# A minibinder for a Knr4/Smi1-like protein

## The binder's sheet and the target's surface

The starting design is an 89-residue minibinder that lays its β-sheet against a Knr4/Smi1-like domain-containing protein from Burkholderiales. All structures and outcomes here are computed at the binding interface, not measured.

Target: MLFGHKEDFAIEAMVEPDLIPPSSVWGRTRIWCEGTPLGDYSKEHCGLPSEHLEELYRDLPTLWHKGFEGMSDADIFRYLDASLYGYRDGGEIDDDRNLMQSVQDGPKLGSFIFLTNWEEMFDREGKAFILCPDGKMVRIIVQSLDQLTYRSLTTSVVAVQMACESFSSWLKEESVRLSTNNRAPTHT

Starting design: MSRRLTREEREEIRRALIKFVRENLEELKRNPDYRLKINGYDVALNFMRYEGEEFIIAILEVGDRLYYQIFKIEDGKAKVLSFGRVRKR

This is the structural model for those sequences.
């Protein structure tokens, strides 16, 4: 299933074909933005990040920090990467904060995390963050796998929210289908 | 120079901690000074409350550094919040 448009923003997902009801919903997910695939679309790295996508749907129009004003996307990435993960330009740095300050900063800055640490299928991607400076335009900042360069991908709040909504509706239908037999062959 | 985790070691430990914390969340809340061994490293898991929110903090010592990973507990689930490395004081 593809929710949205690969050249803009899309969620690609499938349920694993061998599930026998009653079952929880298991499947694969991959994100697309500007024709760029994000995530590992294989059965070895299954996941359906419904909670993260629901949070994204809800919070995206306000996903900005005034402290980013006047910063380039690369500078915003470097700030978030250092503050949340202790990295700068692919190198691990020592964190000069005490541990309690890291705990305090996490809720403020962690809302910008995109894909990273969501599910196993995103574990082998470059780090990414998501921003919405104006309630309409969305920027996704993706680090290269060698951690030396950054790429900004652009979409819209509408494109992301429509994809998330369609994915959520599809997942609800699949959850119902997999929770019980489809009106057992002898009963309806 | 002190021993440091390789990138691969750190990723393996990070993923193992995510799995363990999610599977054992209630035990970690009851035992706020929990200890385990992951890939040969001694890891301390500390449950704490701060400003009305709940956290699990994983710490391991390698050489002269402490590596940490912070989870926030929301709605009975652990979410990865941050991780990093500090000099041992």
């Amino acid at each position: 299933m593809l929710f949205g448009h690969k050249e803009d923003f899309a969620i690609e997902a499938m349920v694993e074909p061998d599930l026998i009801p009653p079952s929880s919903v298991w499947g694969r997910t991959r994100i697309w933005c500007e024709g760029t695939p994000l995530g590992d679309y294989s059965k070895e790295h299954c996941g359906l990040p419904s909670e993260h996508l629901e949070e994204l749907y809800r919070d995206l129009p306000t996903l900005w920090h005034k402290g980013f004003e006047g910063m380039s996307d690369a500078d915003i990435f470097r700030y978030l990467d250092a503050s949340l993960y202790g990295y700068r330009d692919g190198g691990e740095i020592d964190d000069d904060r005490n541990l309690m300050q890291s705990v305090q900063d996490g809720p403020k800055l962690g809302s910008f995390i995109f894909l990273t640490n969501w599910e196993e299928m995103f574990d082998r991607e470059g780090k990414a963050f998501i921003l919405c400076p104006d309630g309409k335009m969305v920027r996704i900042i993706v680090q290269s796998l060698d951690q030396l360069t950054y790429r900004s991908l652009t979409t819209s709040v509408v494109a992301v929210q429509m994809a998330c909504e369609s994915f959520s509706s599809w997942l609800k239908e699949e959850s119902v289908r997999l929770s019980t037999n489809n009106r057992a062959p002898t009963h309806t | 120079m002190s021993r440091r985790l390789t990138r691969e070691e750190r990723e393996e430990i990070r993923r193992a901690l995510i799995k363990f914390v999610r599977e054992n969340l209630e035990e970690l809340k009851r035992n706020p000074d929990y200890r385990l061994k992951i890939n040969g490293y001694d890891v301390a898991l500390n449950f704490m409350r701060y400003e009305g929110e709940e956290f699990i903090i994983a710490i391991l010592e390698v050489g002269d550094r402490l590596y940490y990973q912070i989870f926030k507990i929301e709605d009975g689930k652990a979410k990865v919040l941050s991780f990093g490395r500090v000099r041992k004081r």

The binder's fifth strand runs along target Leu84 and Tyr85. Binder Arg10, Arg65, Arg85 and Arg87 face an acidic target loop carrying Glu92 and Asp94, while the sheet's nonpolar side chains cover the target's helical stretch from Leu99 to Pro107.

Each mutant is made from, and compared with, the best design so far, called the template. Changes always refer to binder residues.

## The strands and the first helix

What is the net effect on binding of changing Arg65 to Tyr and Lys72 to Leu?

Prediction: A net loss. In the template, Arg65 on the fourth strand forms a salt bridge with target Asp94, and Lys72 only grazes target Pro107. The mutant gives up two positive charges and has no reliable placement on the target, so neither change can be singled out.

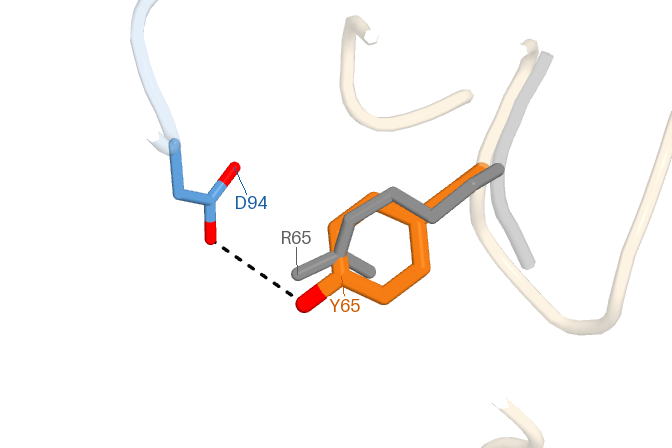
Arg65 to Tyr beside target Asp94, with the old side chain gray, the new one orange and the target blue. These views use one predicted model apiece and draw its polar contacts as dashes; a bond that most other predictions lack is treated as absent in the text.

Where does a mutant with Ile57 to Val and Ser82 to Val stand relative to the template?

Prediction: Behind it. Ile57, on the third strand, rests against target Leu99, and Ser82, on the fifth, against target Leu84. Valine shortens the first side chain and adds branched bulk at the second. Either might spoil the fit, but the mutant's pose is too uncertain to tell.

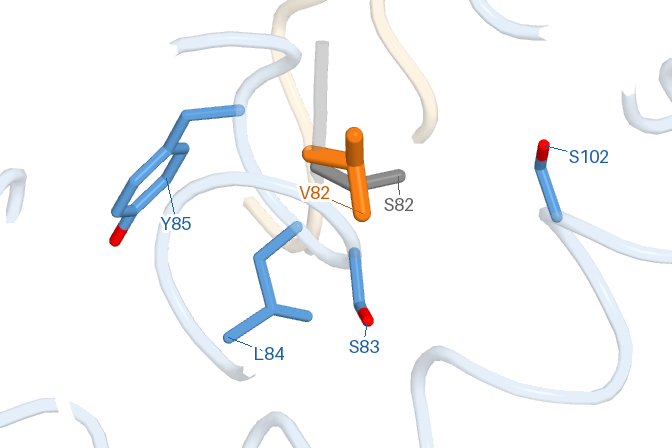
Ser82 to Val, overlaid on the template's pose, with target Ser83, Leu84, Tyr85 and Ser102.

Would Arg10 to His be preferred over the template for engaging the target?

Prediction: No, the template binds better. Arg10 reaches from the first helix to pair with target Glu92. Histidine is shorter and mostly neutral, which plausibly costs that salt bridge, and no dependable pose emerges.

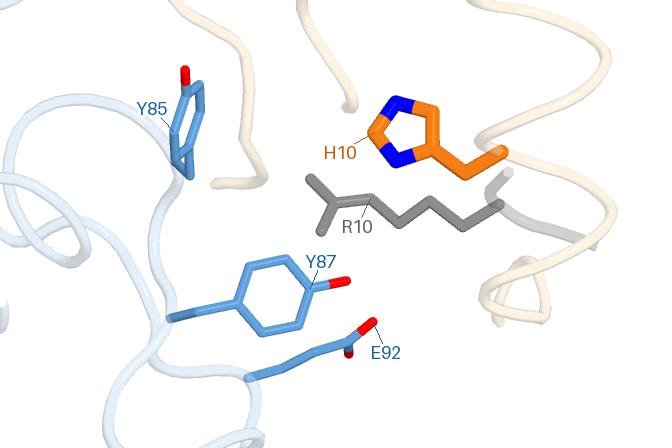
Arg10 to His near target Tyr85, Tyr87 and Glu92.

How is binding affected by Phe83 to Arg together with Arg87 to Phe?

Prediction: It weakens. Phe83 lies against target Tyr85 and shares a backbone hydrogen bond with target Leu84, while Arg87 pairs with target Asp94. The swap puts a charge at an aromatic contact and a ring beside an acid. Either mismatch could explain why the mutant cannot be placed reliably.

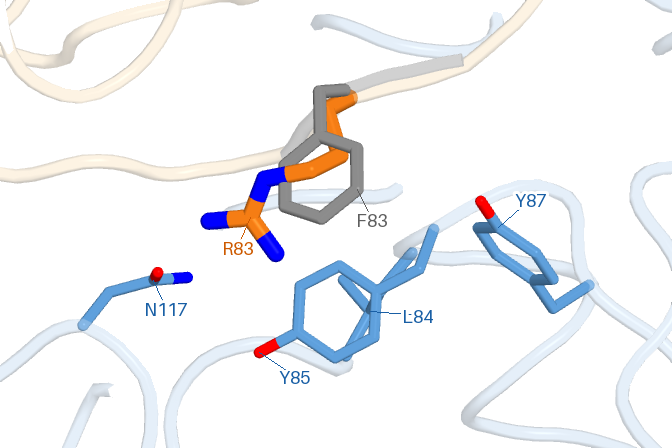
Phe83 to Arg, overlaid on the template's pose, with target Leu84, Tyr85, Tyr87 and Asn117.

Where does Arg10 to Leu rank against the template?

Prediction: Below it. Leucine cannot form the salt bridge to target Glu92, and the pose is again uncertain. Taken with histidine, this suggests that position 10 needs reach and positive charge.

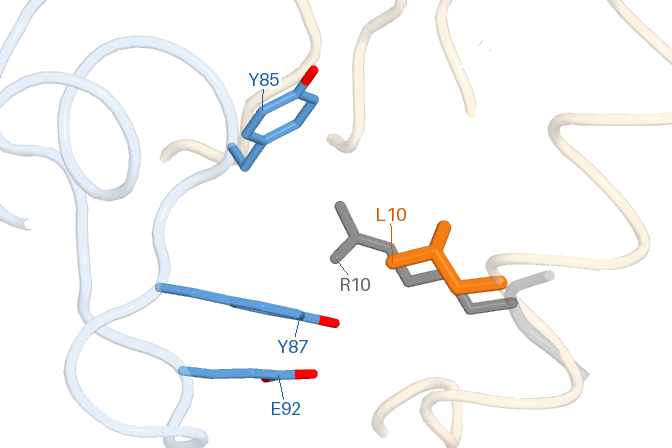
Arg10 to Leu near target Tyr85, Tyr87 and Glu92.

## Around the fifth strand

Would Arg85 to Tyr be the better choice for engaging the target?

Prediction: No, the template holds on better. Arg85 bridges both Glu92 and Asp94 of the target, and its backbone bonds to that of target Asp95. Tyrosine can donate a hydrogen bond but offers the acids no countercharge, a likely reason that no clear binding mode appears.

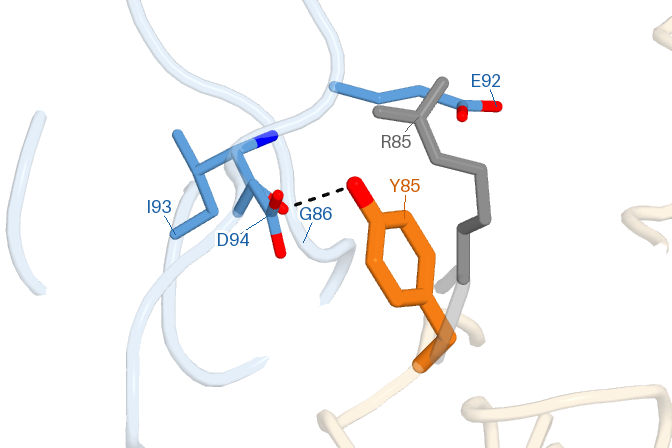
Arg85 to Tyr beside target Gly86, Glu92, Ile93 and Asp94.

What do Phe55 to Thr and Phe83 to Met do to binding overall?

Prediction: They reduce it. Phe55, on the third strand, covers target Val103, and Phe83 meets target Tyr85. Small, polar threonine and flexible methionine may replace these flat rings poorly, though without a trustworthy pose their effects cannot be separated.

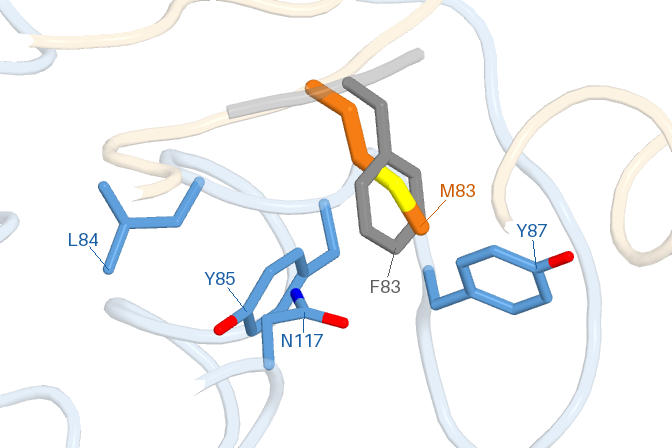
Phe83 to Met among target Leu84, Tyr85, Tyr87 and Asn117.

Where does the pairing of Arg14 to Tyr and Gly84 to Thr stand?

Prediction: Behind the template. Arg14, on the first helix, has no lasting target contact, and Gly84 just brushes target Tyr85. The mutant lacks a settled pose, and such sparse contacts do not explain why.

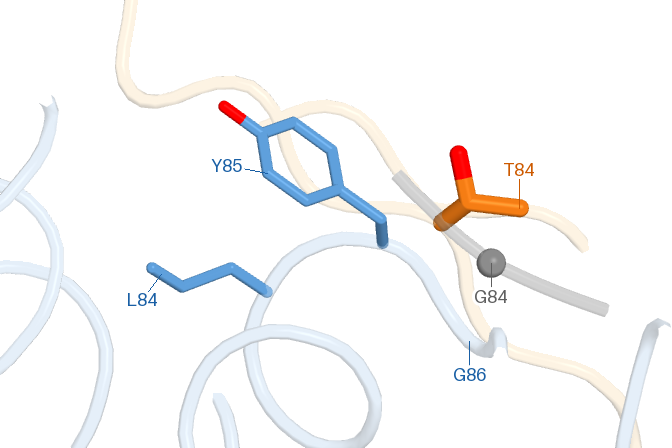
Gly84 to Thr next to target Leu84, Tyr85 and Gly86.

Would Tyr50 to Phe with Arg85 to Gly be preferred over the template?

Prediction: No, the template binds better. Tyr50, on the second strand, touches target Met100 and hydrogen-bonds to target Gln104. Phenylalanine lacks its hydroxyl, and glycine removes the side chain serving target Glu92 and Asp94. The lost charge is a reasonable suspect, but the changes come together and the pose is unresolved.

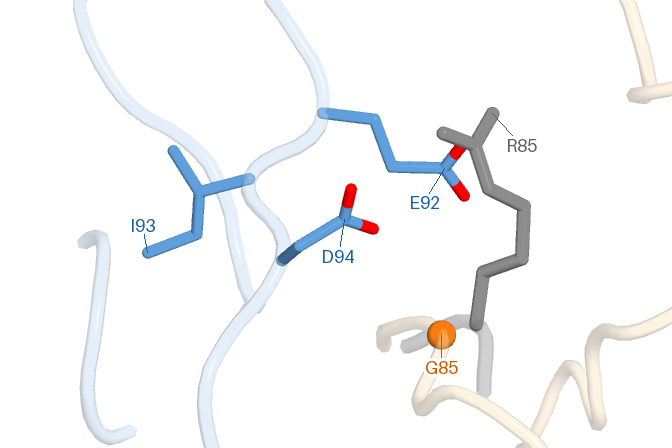
Arg85 to Gly beside target Glu92, Ile93 and Asp94.

What is the net effect of Arg85 to Ile?

Prediction: A net loss in binding. Isoleucine generally suits a β-strand, but cannot replace the salt bridges to target Glu92 and Asp94. The mutant finds no convincing position on the target.

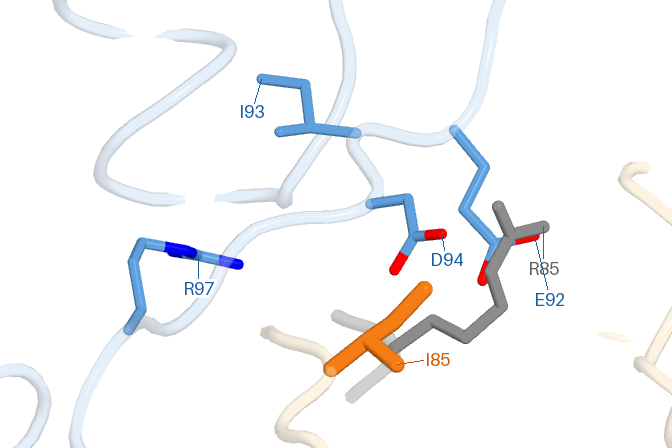
Arg85 to Ile with target Glu92, Ile93, Asp94 and Arg97.

## The fourth strand and its neighbours

How does Tyr68 to Phe compare with the template?

Prediction: It falls behind. Tyr68, on the fourth strand, sits against target Leu99 and hydrogen-bonds to target Asp95 and Ser102. Removing only the hydroxyl leaves the pose in doubt, which suggests that this polar tip helps position the binder.

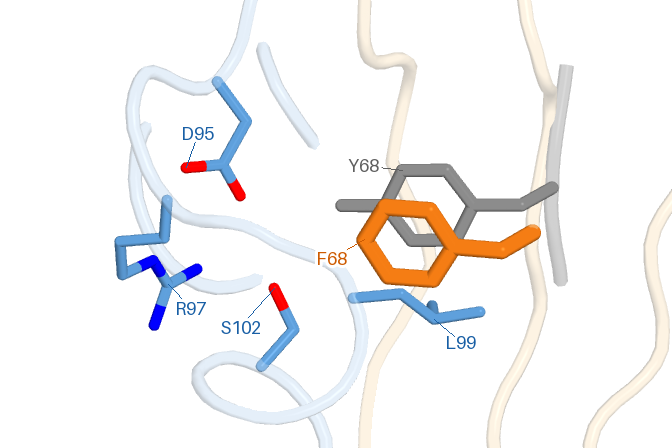
Tyr68 to Phe among target Asp95, Arg97, Leu99 and Ser102.

Would Arg85 to Leu engage the target better than the template does?

Prediction: No, it binds less well. Leucine also leaves target Glu92 and Asp94 without this charged partner and yields no reliable pose. Aromatic and aliphatic replacements fare alike, pointing to charge as the missing property.

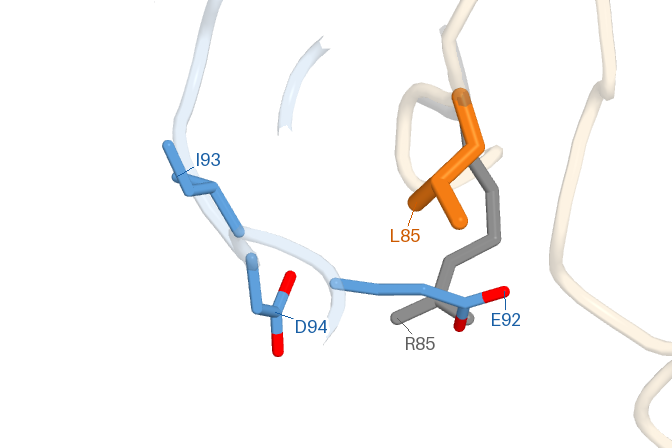
Arg85 to Leu beside target Glu92, Ile93 and Asp94.

What happens to binding with Glu53 to Lys and Gly84 to Asn?

Prediction: A large net gain, and both changes enter the template. Glu53, on the third strand, skims target Pro107, whereas Lys53 makes no lasting contact. Where Gly84 hardly meets the target, Asn84 hydrogen-bonds to the backbone of target Ala82 and Ser83 and nestles against target Leu84 and Tyr85.

The binder shifts. Its Arg10 bonds to the backbone of target Tyr85, its Glu74 pairs with target Arg58, and its Leu81 reaches target Gly110. Binder Met48 and Tyr50 leave target Met100, and Tyr50 loses its bond to target Gln104. Asparagine's amide, which reaches farther than threonine's hydroxyl, may anchor this pose, but the charge reversal at position 53 could also contribute.

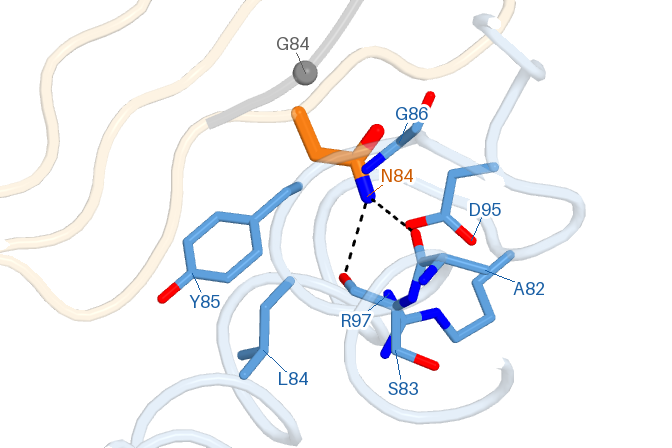
Gly84 to Asn with target Ala82, Ser83, Leu84, Tyr85 and Gly86.

Where does Arg85 to Lys stand relative to this template?

Prediction: Ahead of it, so lysine is carried forward. Lys85 keeps both salt bridges and the backbone bond to target Asp95. It also presses against target Asp94 and hydrogen-bonds to the backbone of target Ile93. The acidic loop seems to need a positive charge, and lysine's compact tip may fit it better.

Elsewhere, binder Met48 and Tyr50 return to target Met100, and Tyr50 touches target Gln104. The contacts of binder Glu74, Leu81 and Asn84 with target Arg58, Gly110 and Leu84, respectively, lapse.

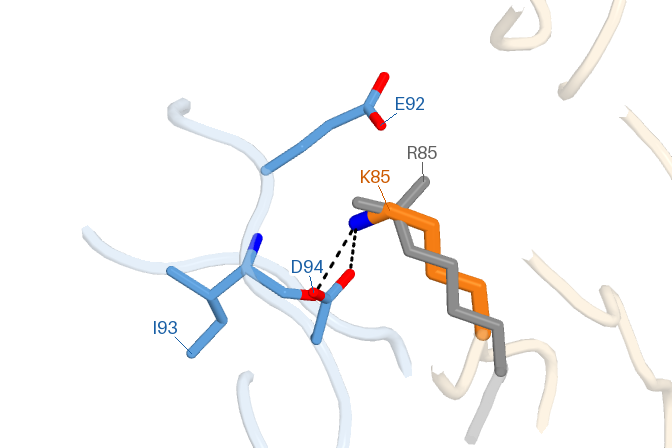
Arg85 to Lys beside target Glu92, Ile93 and Asp94.

Would Lys19 to Arg with Arg65 to Tyr be preferred over the template?

Prediction: Yes, it binds better, and both changes are kept. Position 19, on the first helix, has no steady target contact before or after. Tyr65 trades the salt bridge with target Asp94 for a hydrogen bond. Binder Arg4 now pairs with target Glu92 and Asp94, perhaps making up for the missing charge, and binder Arg14 meets target Asn117. Binder Met48 and Tyr50 withdraw again.

Tyr65 also appears in the first mutant, with a different partner change and template. Its value may therefore depend on context, and neither mutant isolates it.

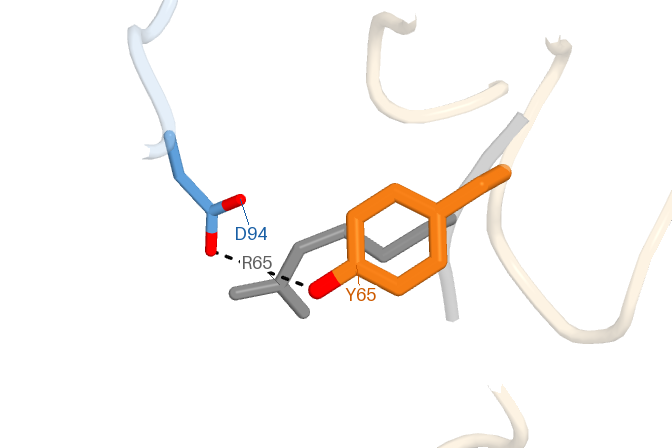
Arg65 to Tyr beside target Asp94.

## The whole interface

The best design carries Lys19 to Arg, Glu53 to Lys, Arg65 to Tyr, Gly84 to Asn and Arg85 to Lys. It is predicted to bind far better than the starting design, with a confidently modelled interface.

Final design: MSRRLTREEREEIRRALIRFVRENLEELKRNPDYRLKINGYDVALNFMRYEGKEFIIAILEVGDYLYYQIFKIEDGKAKVLSFNKVRKR

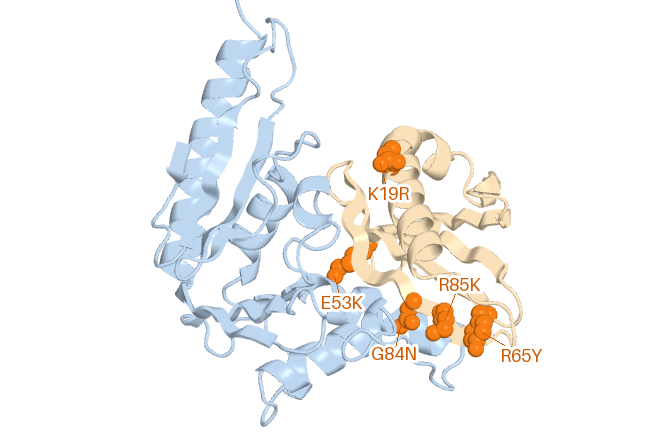
The final complex, with the target pale blue, the binder pale orange and side chains that differ from the start as orange spheres.

The predictions favor long, positive side chains facing the target's acidic loop at Glu92 and Asp94: arginine at binder position 10 and lysine at 85, joined by binder Arg4. Against target Ala82 to Gly86, they favor a strand with Phe83 bonding backbone to backbone and Asn84 adding side-chain hydrogen bonds, although asparagine is never tested alone.

Over the target's helical surface from Leu99 to Gly110, they favor hydrophobic cover from binder Phe55, Ile70 and Leu81, with Tyr68 bonding to target Ser102. At the margins of the final model, binder Arg14 and Arg15 pair with target Asp123, and binder Lys72 and Lys79 with target Glu55. Contacts with target Met100 and Gln104 appear dispensable.

The predictions argue against neutral side chains at binder positions 10 and 85 and against removing the hydroxyl of binder Tyr68. On the weaker evidence of paired changes, they also discourage replacing binder Phe55 or Phe83.